# A nanobody interface on a bacterial EVE domain-containing protein

Target, a bacterial EVE domain-containing protein: MNYWLLKTEPEDYSFADLKQAGMDVWDGVRNRQAQKNIRAMSPGDQAFIYHTGNEKAIVGVAEIVSIPFSDPTDDQFHAVNVRAQHALPRPVTLKEIKEAPQFEKWALVRQPRLSVMPVSAKHWQQVIELSKE

Starting nanobody (VHH): QVQLVESGGGSVQAGGSLRLSCAASGSTFSTNNLGWYRQAPGKQRELVAAIYYNGITLYADFVKGRFTISRDNAKNTVYLQMNSLKPEDTAVYYCKAWEFTGDGYPRRGPYWGQGTQVTVSS

Predicted starting complex, target first:
């Protein structure tokens, strides 16, 4: 089981919108590094949903529910299906993450333009624990 | 703004067929992606089928060739032909429209219809 983080602009497609859809396609990813990460996903993997813009926070959890498949909008790229699971007890902000030294090498801190990235099992657990405080 | 109205729901015996329609009004129908979703009582909503602006289709695994999504841009309408219906297909079916916004983000929207009930009796 691997862990991921998916960024989305909440005014365009929020975690609440994903919850309303239940299971939906995560398409439209074009960045080459993000695409490499998409192609490494497997059914049963879990993902944080991160709201960009003014919120800048991890807000929820989804499950990857398909193998990667050709993106319907451009077959040079890949997509996956995701299923909403639950909101975090509270959002975990980018500010909190940047202030915590254990996350200093994580792509969320180091690569602000990357929209799909891995999360280590240790970082996953640490974010979950922060969401409970 | 896009407004979506579903029709064609109803009751049918197992093994039967229904055709759902979703009429769209507002601008840019031909540039939207459209999809059908369903929600059974007490269950999470789920994607059934999508048809993209370029005509490419996507189906959930549970469809297994029984349903066909299509669009008629001249009538601003998307259809879901449902064949070989089973009791587990009983749900409210919703139409959704969305656009891509580019790299790293899913889309603008979504716009949802109000839903149409499909009931499949054994």
């Amino acid at each position: 089981m691997n862990y991921w983080l998916l960024k989305t602009e909440p005014e365009d497609y929020s975690f609440a919108d994903l919850k309303q859809a239940g299971m939906d396609v995560w398409d439209g990813v074009r960045n080459r590094q993000a695409q490499k990460n998409i192609r490494a996903m497997s059914p049963g993997d879990q993902a944080f949903i991160y709201h960009t813009g003014n919120e800048k926070a991890i807000v929820g959890v989804a499950e990857i529910v398909s193998i990667p498949f050709s993106d319907p909008t451009d077959d040079q790229f890949h997509a996956v299906n995701v299923r909403a699971q639950h909101a975090l007890p509270r959002p975990v902000t980018l500010k909190e993450i940047k202030e915590a030294p254990q996350f200093e090498k994580w792509a969320l801190v180091r690569q602000p333009r990357l929209s799909v990235m891995p999360v280590s099992a240790k970082h996953w657990q640490q974010v979950i624990e922060l969401s409970k405080e | 703004q896009v407004q979506l109205v579903e029709s064609g729901g109803g009751s049918v015996q197992a093994g039967g067929s229904l055709r759902l329609s979703c009429a769209a009004s507002g601008s840019t129908f031909s540039t939207n992606n459209l999809g059908w979703y369903r929600q059974a009582p007490g269950k999470q909503r789920e994607l059934v089928a999508a048809i993209y602006y370029n005509g490419i289709t996507l189906y959930a695994d549970f469809v297994k060739g029984r349903f066909t999504i299509s669009r008629d841009n001249a009538k601003n309408t998307v259809y879901l032909q449902m064949n070989s219906l089973k009791p587990e297909d009983t749900a409210v079916y919703y139409c959704k429209a969305w656009e891509f916004t580019g790299d790293g983000y899913p889309r603008r929207g979504p716009y949802w219809g109000q839903g149409t009930q499909v009931t499949v009796s054994s």

The site centred on the target strand from Met23 to Trp26. The binder's framework paired with the backbone of target Met23, CDR2 lay against the target loop carrying Phe69, Pro72 and Thr73, and CDR3 spread across an acidic surface formed by target Asp12, Asp17, Asp24 and Asp27.

All structures and changes in binding described here were computed, and none was measured. Residues are numbered sequentially along each chain, not by an antibody scheme.

## CDR3 and the acidic surface

The first candidate, G109K, increased predicted affinity over the starting design and was carried forward. The binder's glycine had only grazed target Asp12 and Asp17. Lysine formed a salt bridge with Asp17, and its backbone hydrogen-bonded to that of Asp12. A positive charge plausibly suited this acidic patch.

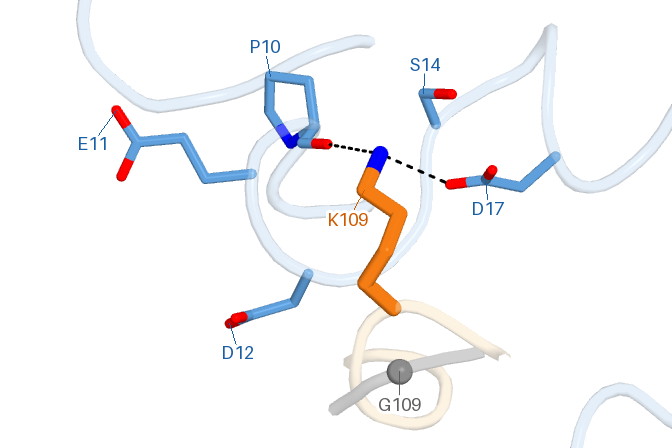
G109K near target Asp12 and Asp17, with the old side chain in gray, the new one in orange and target residues in blue. Throughout, dashed lines are the polar contacts of just the one model drawn; only those that persist from model to model count as bonds in the text.

R108Y left computed binding about level with the best design so far and was not kept. The binder's arginine had been only marginally in contact with target Asp12, whereas tyrosine made a backbone hydrogen bond there and also bonded to target Asp27. Losses elsewhere, including the salt bridge from binder Arg107 to target Asp24, may have cancelled these additions.

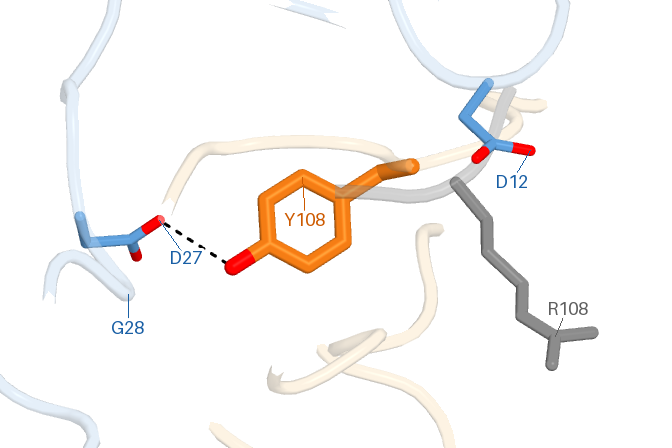
R108Y with target Asp12, Asp27 and Gly28.

With Y52E+P106V, predicted affinity decreased sharply. Binder Tyr52 in CDR2 had hydrogen-bonded to target Asp27 and rested against Pro72 and Thr73, while binder Pro106 had touched target Tyr13 and Trp26. The candidate could not be placed reliably, so its contacts were unknown. Glutamate may have been repelled by Asp27, but the edits could not be judged separately.

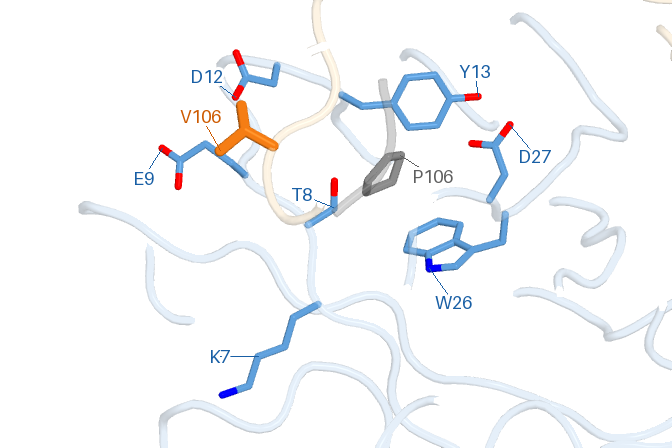
P106V laid onto the earlier design's pose, near target Tyr13 and Trp26.

P110H made little difference by the score, so proline stayed. It had lain against target Tyr13 and Asp17, of which histidine retained only Tyr13. Binder Lys109 also lost its bonds to target Asp12 and Asp17 at no evident cost, suggesting that those bonds were not the whole explanation for the benefit of G109K.

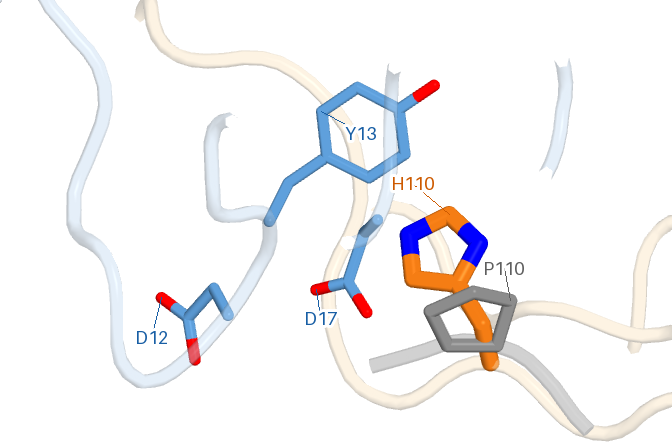
P110H with target Asp12, Tyr13 and Asp17.

## CDR2 and the target loop around Pro72

Computed binding went down with L58I+G104V. Binder Leu58 had covered the hydrophobic target residues Val25 and Phe69, and isoleucine exchanged the Phe69 contact for Pro72. In CDR3, Gly104 had made a backbone hydrogen bond with target Gly28, whereas valine merely brushed target Ser115. Either loss could have been responsible.

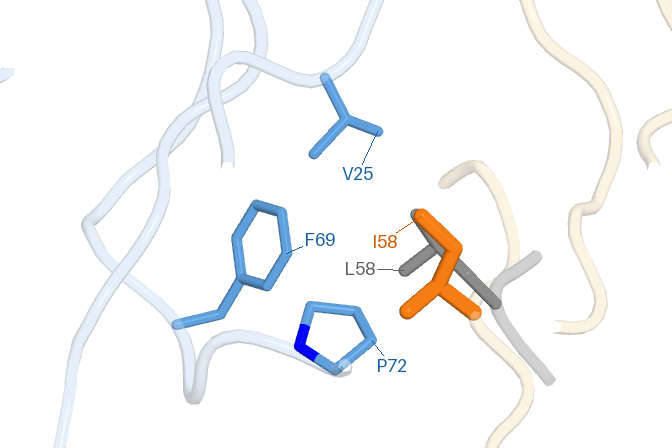
L58I with target Val25, Phe69 and Pro72.

I56F was inferior by the score to the best design so far, still the G109K design. Both isoleucine and phenylalanine sat against target Pro72, so the contacts did not explain the difference. The aromatic ring may simply have been too bulky beside this loop.

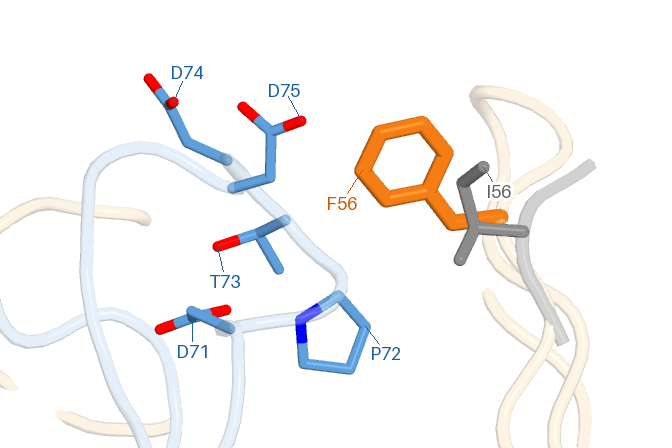
I56F beside the target stretch from Asp71 to Asp75.

L58F+D103T decreased predicted affinity. Phenylalanine kept leucine's contacts with target Val25 and Phe69 and reached Asn81, while binder position 103 had no lasting contact before or after. Elsewhere, binder Phe100 left target Gly28, and binder Tyr105 left target Thr8 and Thr52. A new salt bridge from binder Arg107 to target Asp12 evidently did not compensate.

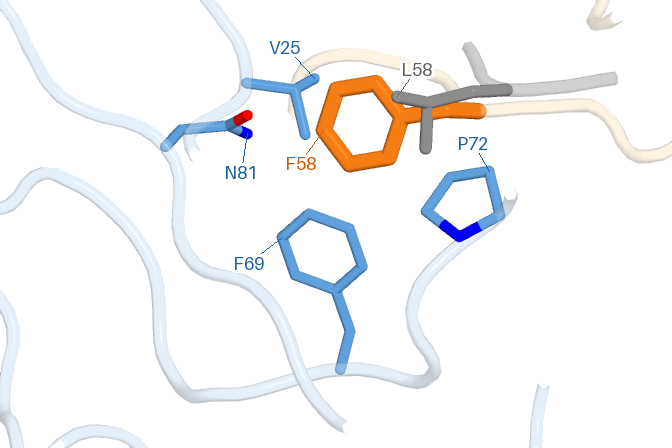
L58F with target Val25, Phe69, Pro72 and Asn81.

For N54M+L58Y, computed binding went down steeply, and no dependable arrangement of the complex emerged. Binder Asn54 had hydrogen-bonded to the backbone of target Pro72, a bond that methionine's side chain cannot donate. Tyrosine would have brought extra bulk and a hydroxyl to leucine's place on target Val25 and Phe69. Both were plausible liabilities.

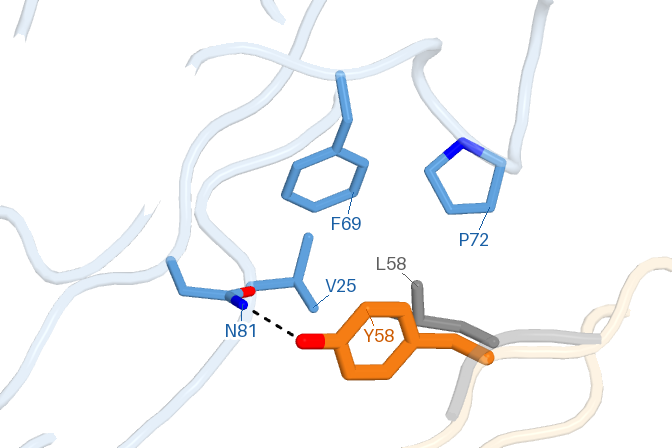
L58Y with target Val25, Phe69, Pro72 and Asn81.

The candidate Y52S+K109Y proved inferior by the score. Serine hydrogen-bonded to the backbone of target Pro72 but gave up tyrosine's contacts with Asp27 and Thr73, although binder Trp98 picked up a bond to Asp27. Binder Tyr109 preserved the backbone bond to target Asp12 without the salt bridge to Asp17. The missing ring at 52, the missing charge at 109 or both may have mattered.

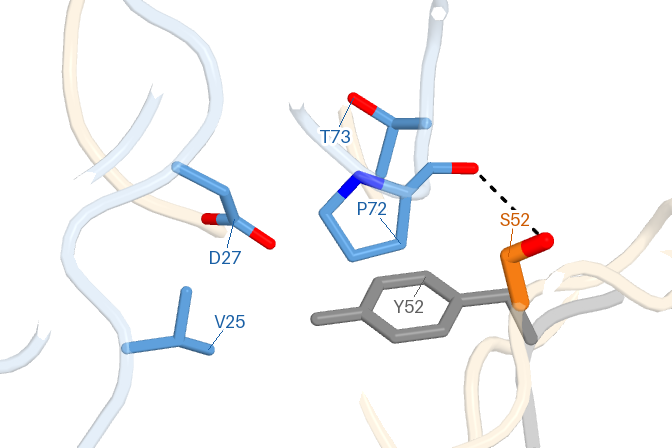
Y52S with target Val25, Asp27, Pro72 and Thr73.

Y52K+F100L brought a large decrease in predicted affinity. It removed the binder's aromatic rings at position 52 and at position 100, where phenylalanine had lain on target Asp27, Gly28 and Thr73. The modelled complex was too uncertain to show new contacts. A positive charge near acidic residues was apparently not enough to make up for the lost rings.

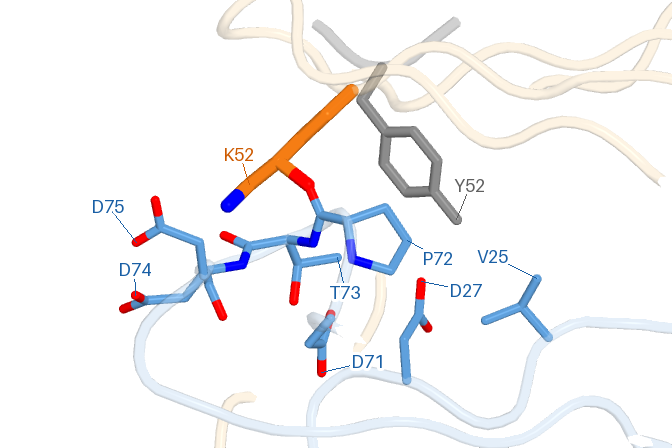
Y52K with target Val25, Asp27 and the stretch from Asp71 to Asp75.

Y52T alone was far inferior by the score. Threonine still touched target Pro72 and Thr73, but the hydrogen bond to Asp27 disappeared, as did the bond from binder Asn54 to target Pro72. This single edit suggested that tyrosine's value lay in its reach, covering the loop while also bonding to Asp27.

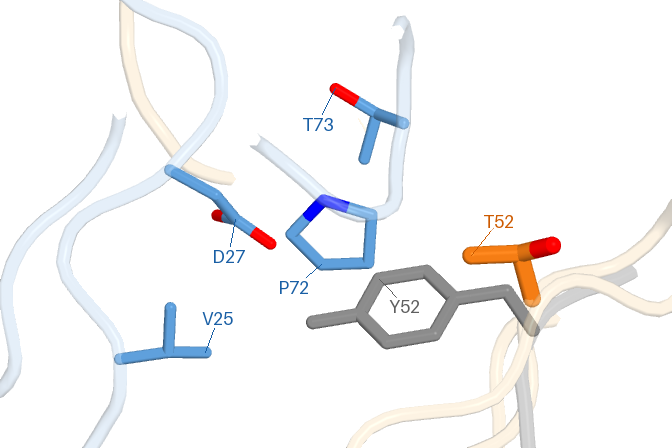
Y52T with target Val25, Asp27, Pro72 and Thr73.

## CDR3 from position 103 to 110

D103T by itself left predicted affinity essentially unchanged and was not adopted. Neither aspartate nor threonine engaged the target consistently. Its neutrality pointed to L58F as the likelier cause of the decrease with L58F+D103T.

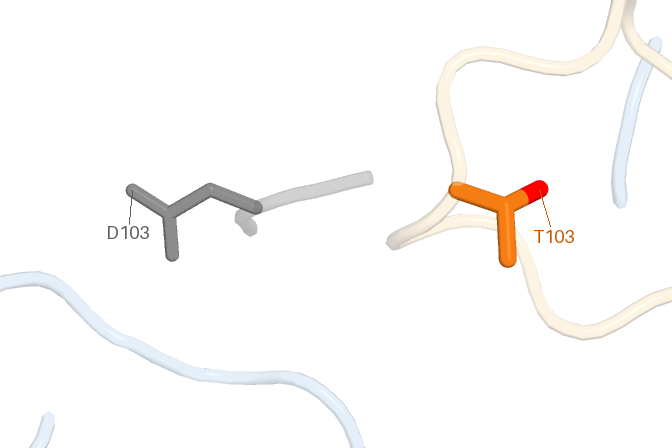
D103T, with the old binder laid onto the new pose and no target residue close enough to draw.

Computed binding went up with Y105S+R108G, and both edits joined G109K in the best design so far. Binder Tyr105 had rested on target Lys7, Thr8 and Thr52, whereas serine made no persistent contact. Glycine at 108 only skimmed target Asp12 and Tyr13, much as arginine had skimmed Asp12. Contacts were mostly lost, so they did not explain the gain. Smaller residues may have eased strain in the loop, but neither edit could be credited alone.

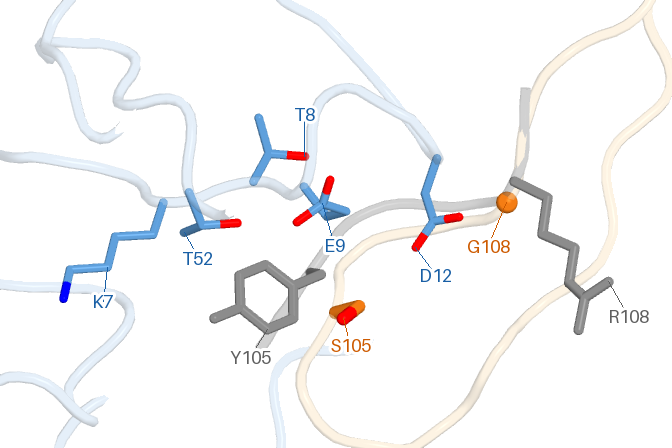
Y105S+R108G with target Lys7, Thr8, Glu9, Asp12 and Thr52.

Against that design, R107M+P110A decreased predicted affinity greatly. Binder Arg107 had formed a salt bridge with target Asp27 and a hydrogen bond to the backbone of Val25. Methionine lay against target Tyr13, Asp24 and Val25 but made neither bond. Alanine lost proline's contact with target Asp17, and binder Lys109 lost its salt bridge there. Poorer charge pairing with the acidic surface was a likely cause, though each edit's share was unknown.

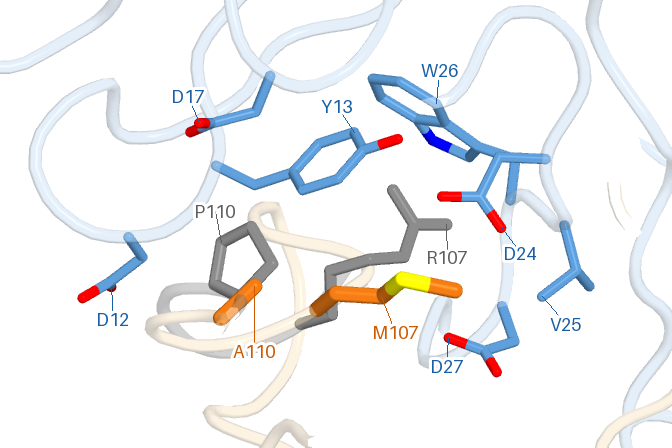
R107M+P110A with target Tyr13, Asp17, Asp24, Val25 and Asp27.

## CDR2 and CDR3 beside target Pro72 and Thr73

I56T+G102S was superior by the score, and both edits were carried forward. Threonine sat against target Pro72 as isoleucine had, and binder position 102 remained without a stable contact. Binder Pro106 gained target Asp27 and Thr73, and binder Thr101 regained target Asp12, while binder Asn54 and Arg107 lost hydrogen bonds to the target backbone. CDR3 may have settled into a better fit, through either edit or both.

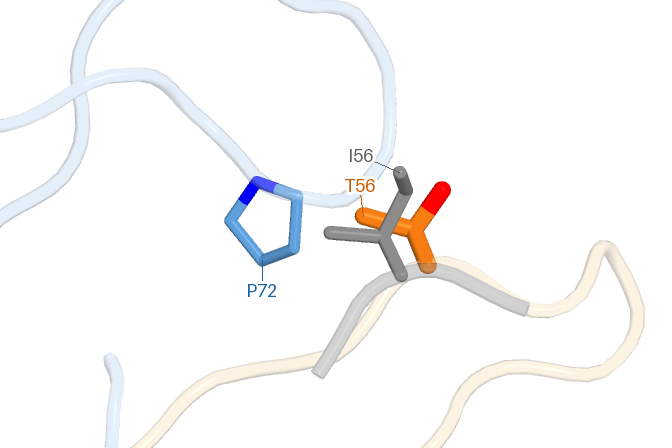
I56T against target Pro72.

With L58A+F100W, computed binding went down by a wide margin. Binder Leu58 had spanned target Val25, Phe69 and Pro72, while alanine scarcely reached Pro72. Tryptophan met target Thr73 just as phenylalanine had, and binder Arg107 regained its salt bridge to target Asp27. Uncovering the hydrophobic patch seemed the likelier cause, although a cost from the larger ring could not be excluded.

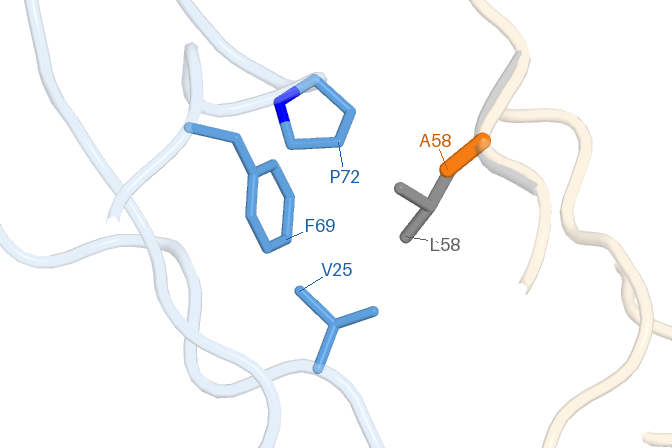
L58A with target Val25, Phe69 and Pro72.

## The whole interface

The best design overall was I56T+G102S+Y105S+R108G+G109K. It was far superior to the start by the score, and its interface was predicted with confidence.

Final sequence: QVQLVESGGGSVQAGGSLRLSCAASGSTFSTNNLGWYRQAPGKQRELVAAIYYNGTTLYADFVKGRFTISRDNAKNTVYLQMNSLKPEDTAVYYCKAWEFTSDGSPRGKPYWGQGTQVTVSS

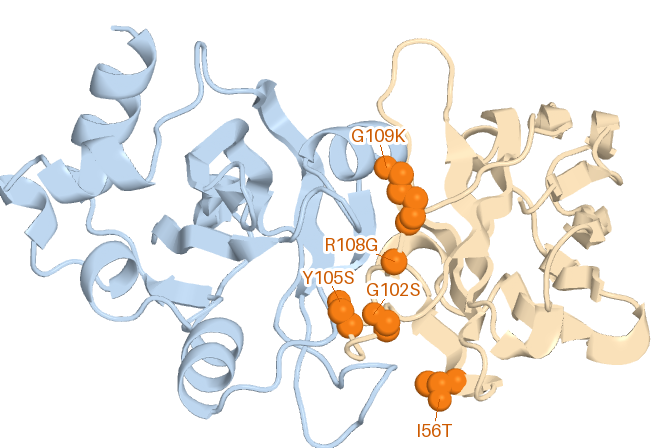
The final complex, with the target pale blue, the binder pale orange and the side chains that differ from the start as orange spheres.

The predicted interface rested on framework contacts that no edit tested. Binder Arg45 and Leu47 paired with the backbone of target Met23, and binder Trp112 covered target Gln20 and Ala21. Binder Tyr37, together with Lys96 of CDR3, held target Asp24.

In CDR2, the predictions favored tyrosine at 52, linking target Asp27 to the Pro72 loop, and a medium-sized hydrophobic residue, leucine, at 58 over target Val25 and Phe69. Every candidate that replaced either was inferior by the score, although most carried a second edit. Position 56 accepted the compact threonine.

In CDR3, they favored lysine at 109 beside target Asp17. Paired edits gave less direct support for keeping arginine at 107, which finally hydrogen-bonded to target Thr8 and the backbone of Asp27, and for small residues at 105 and 108. The choices to avoid, by these predictions, were short or charged side chains at 52, aromatic bulk at 56 or 58, alanine at 58, and removing Arg107 and Pro110 together.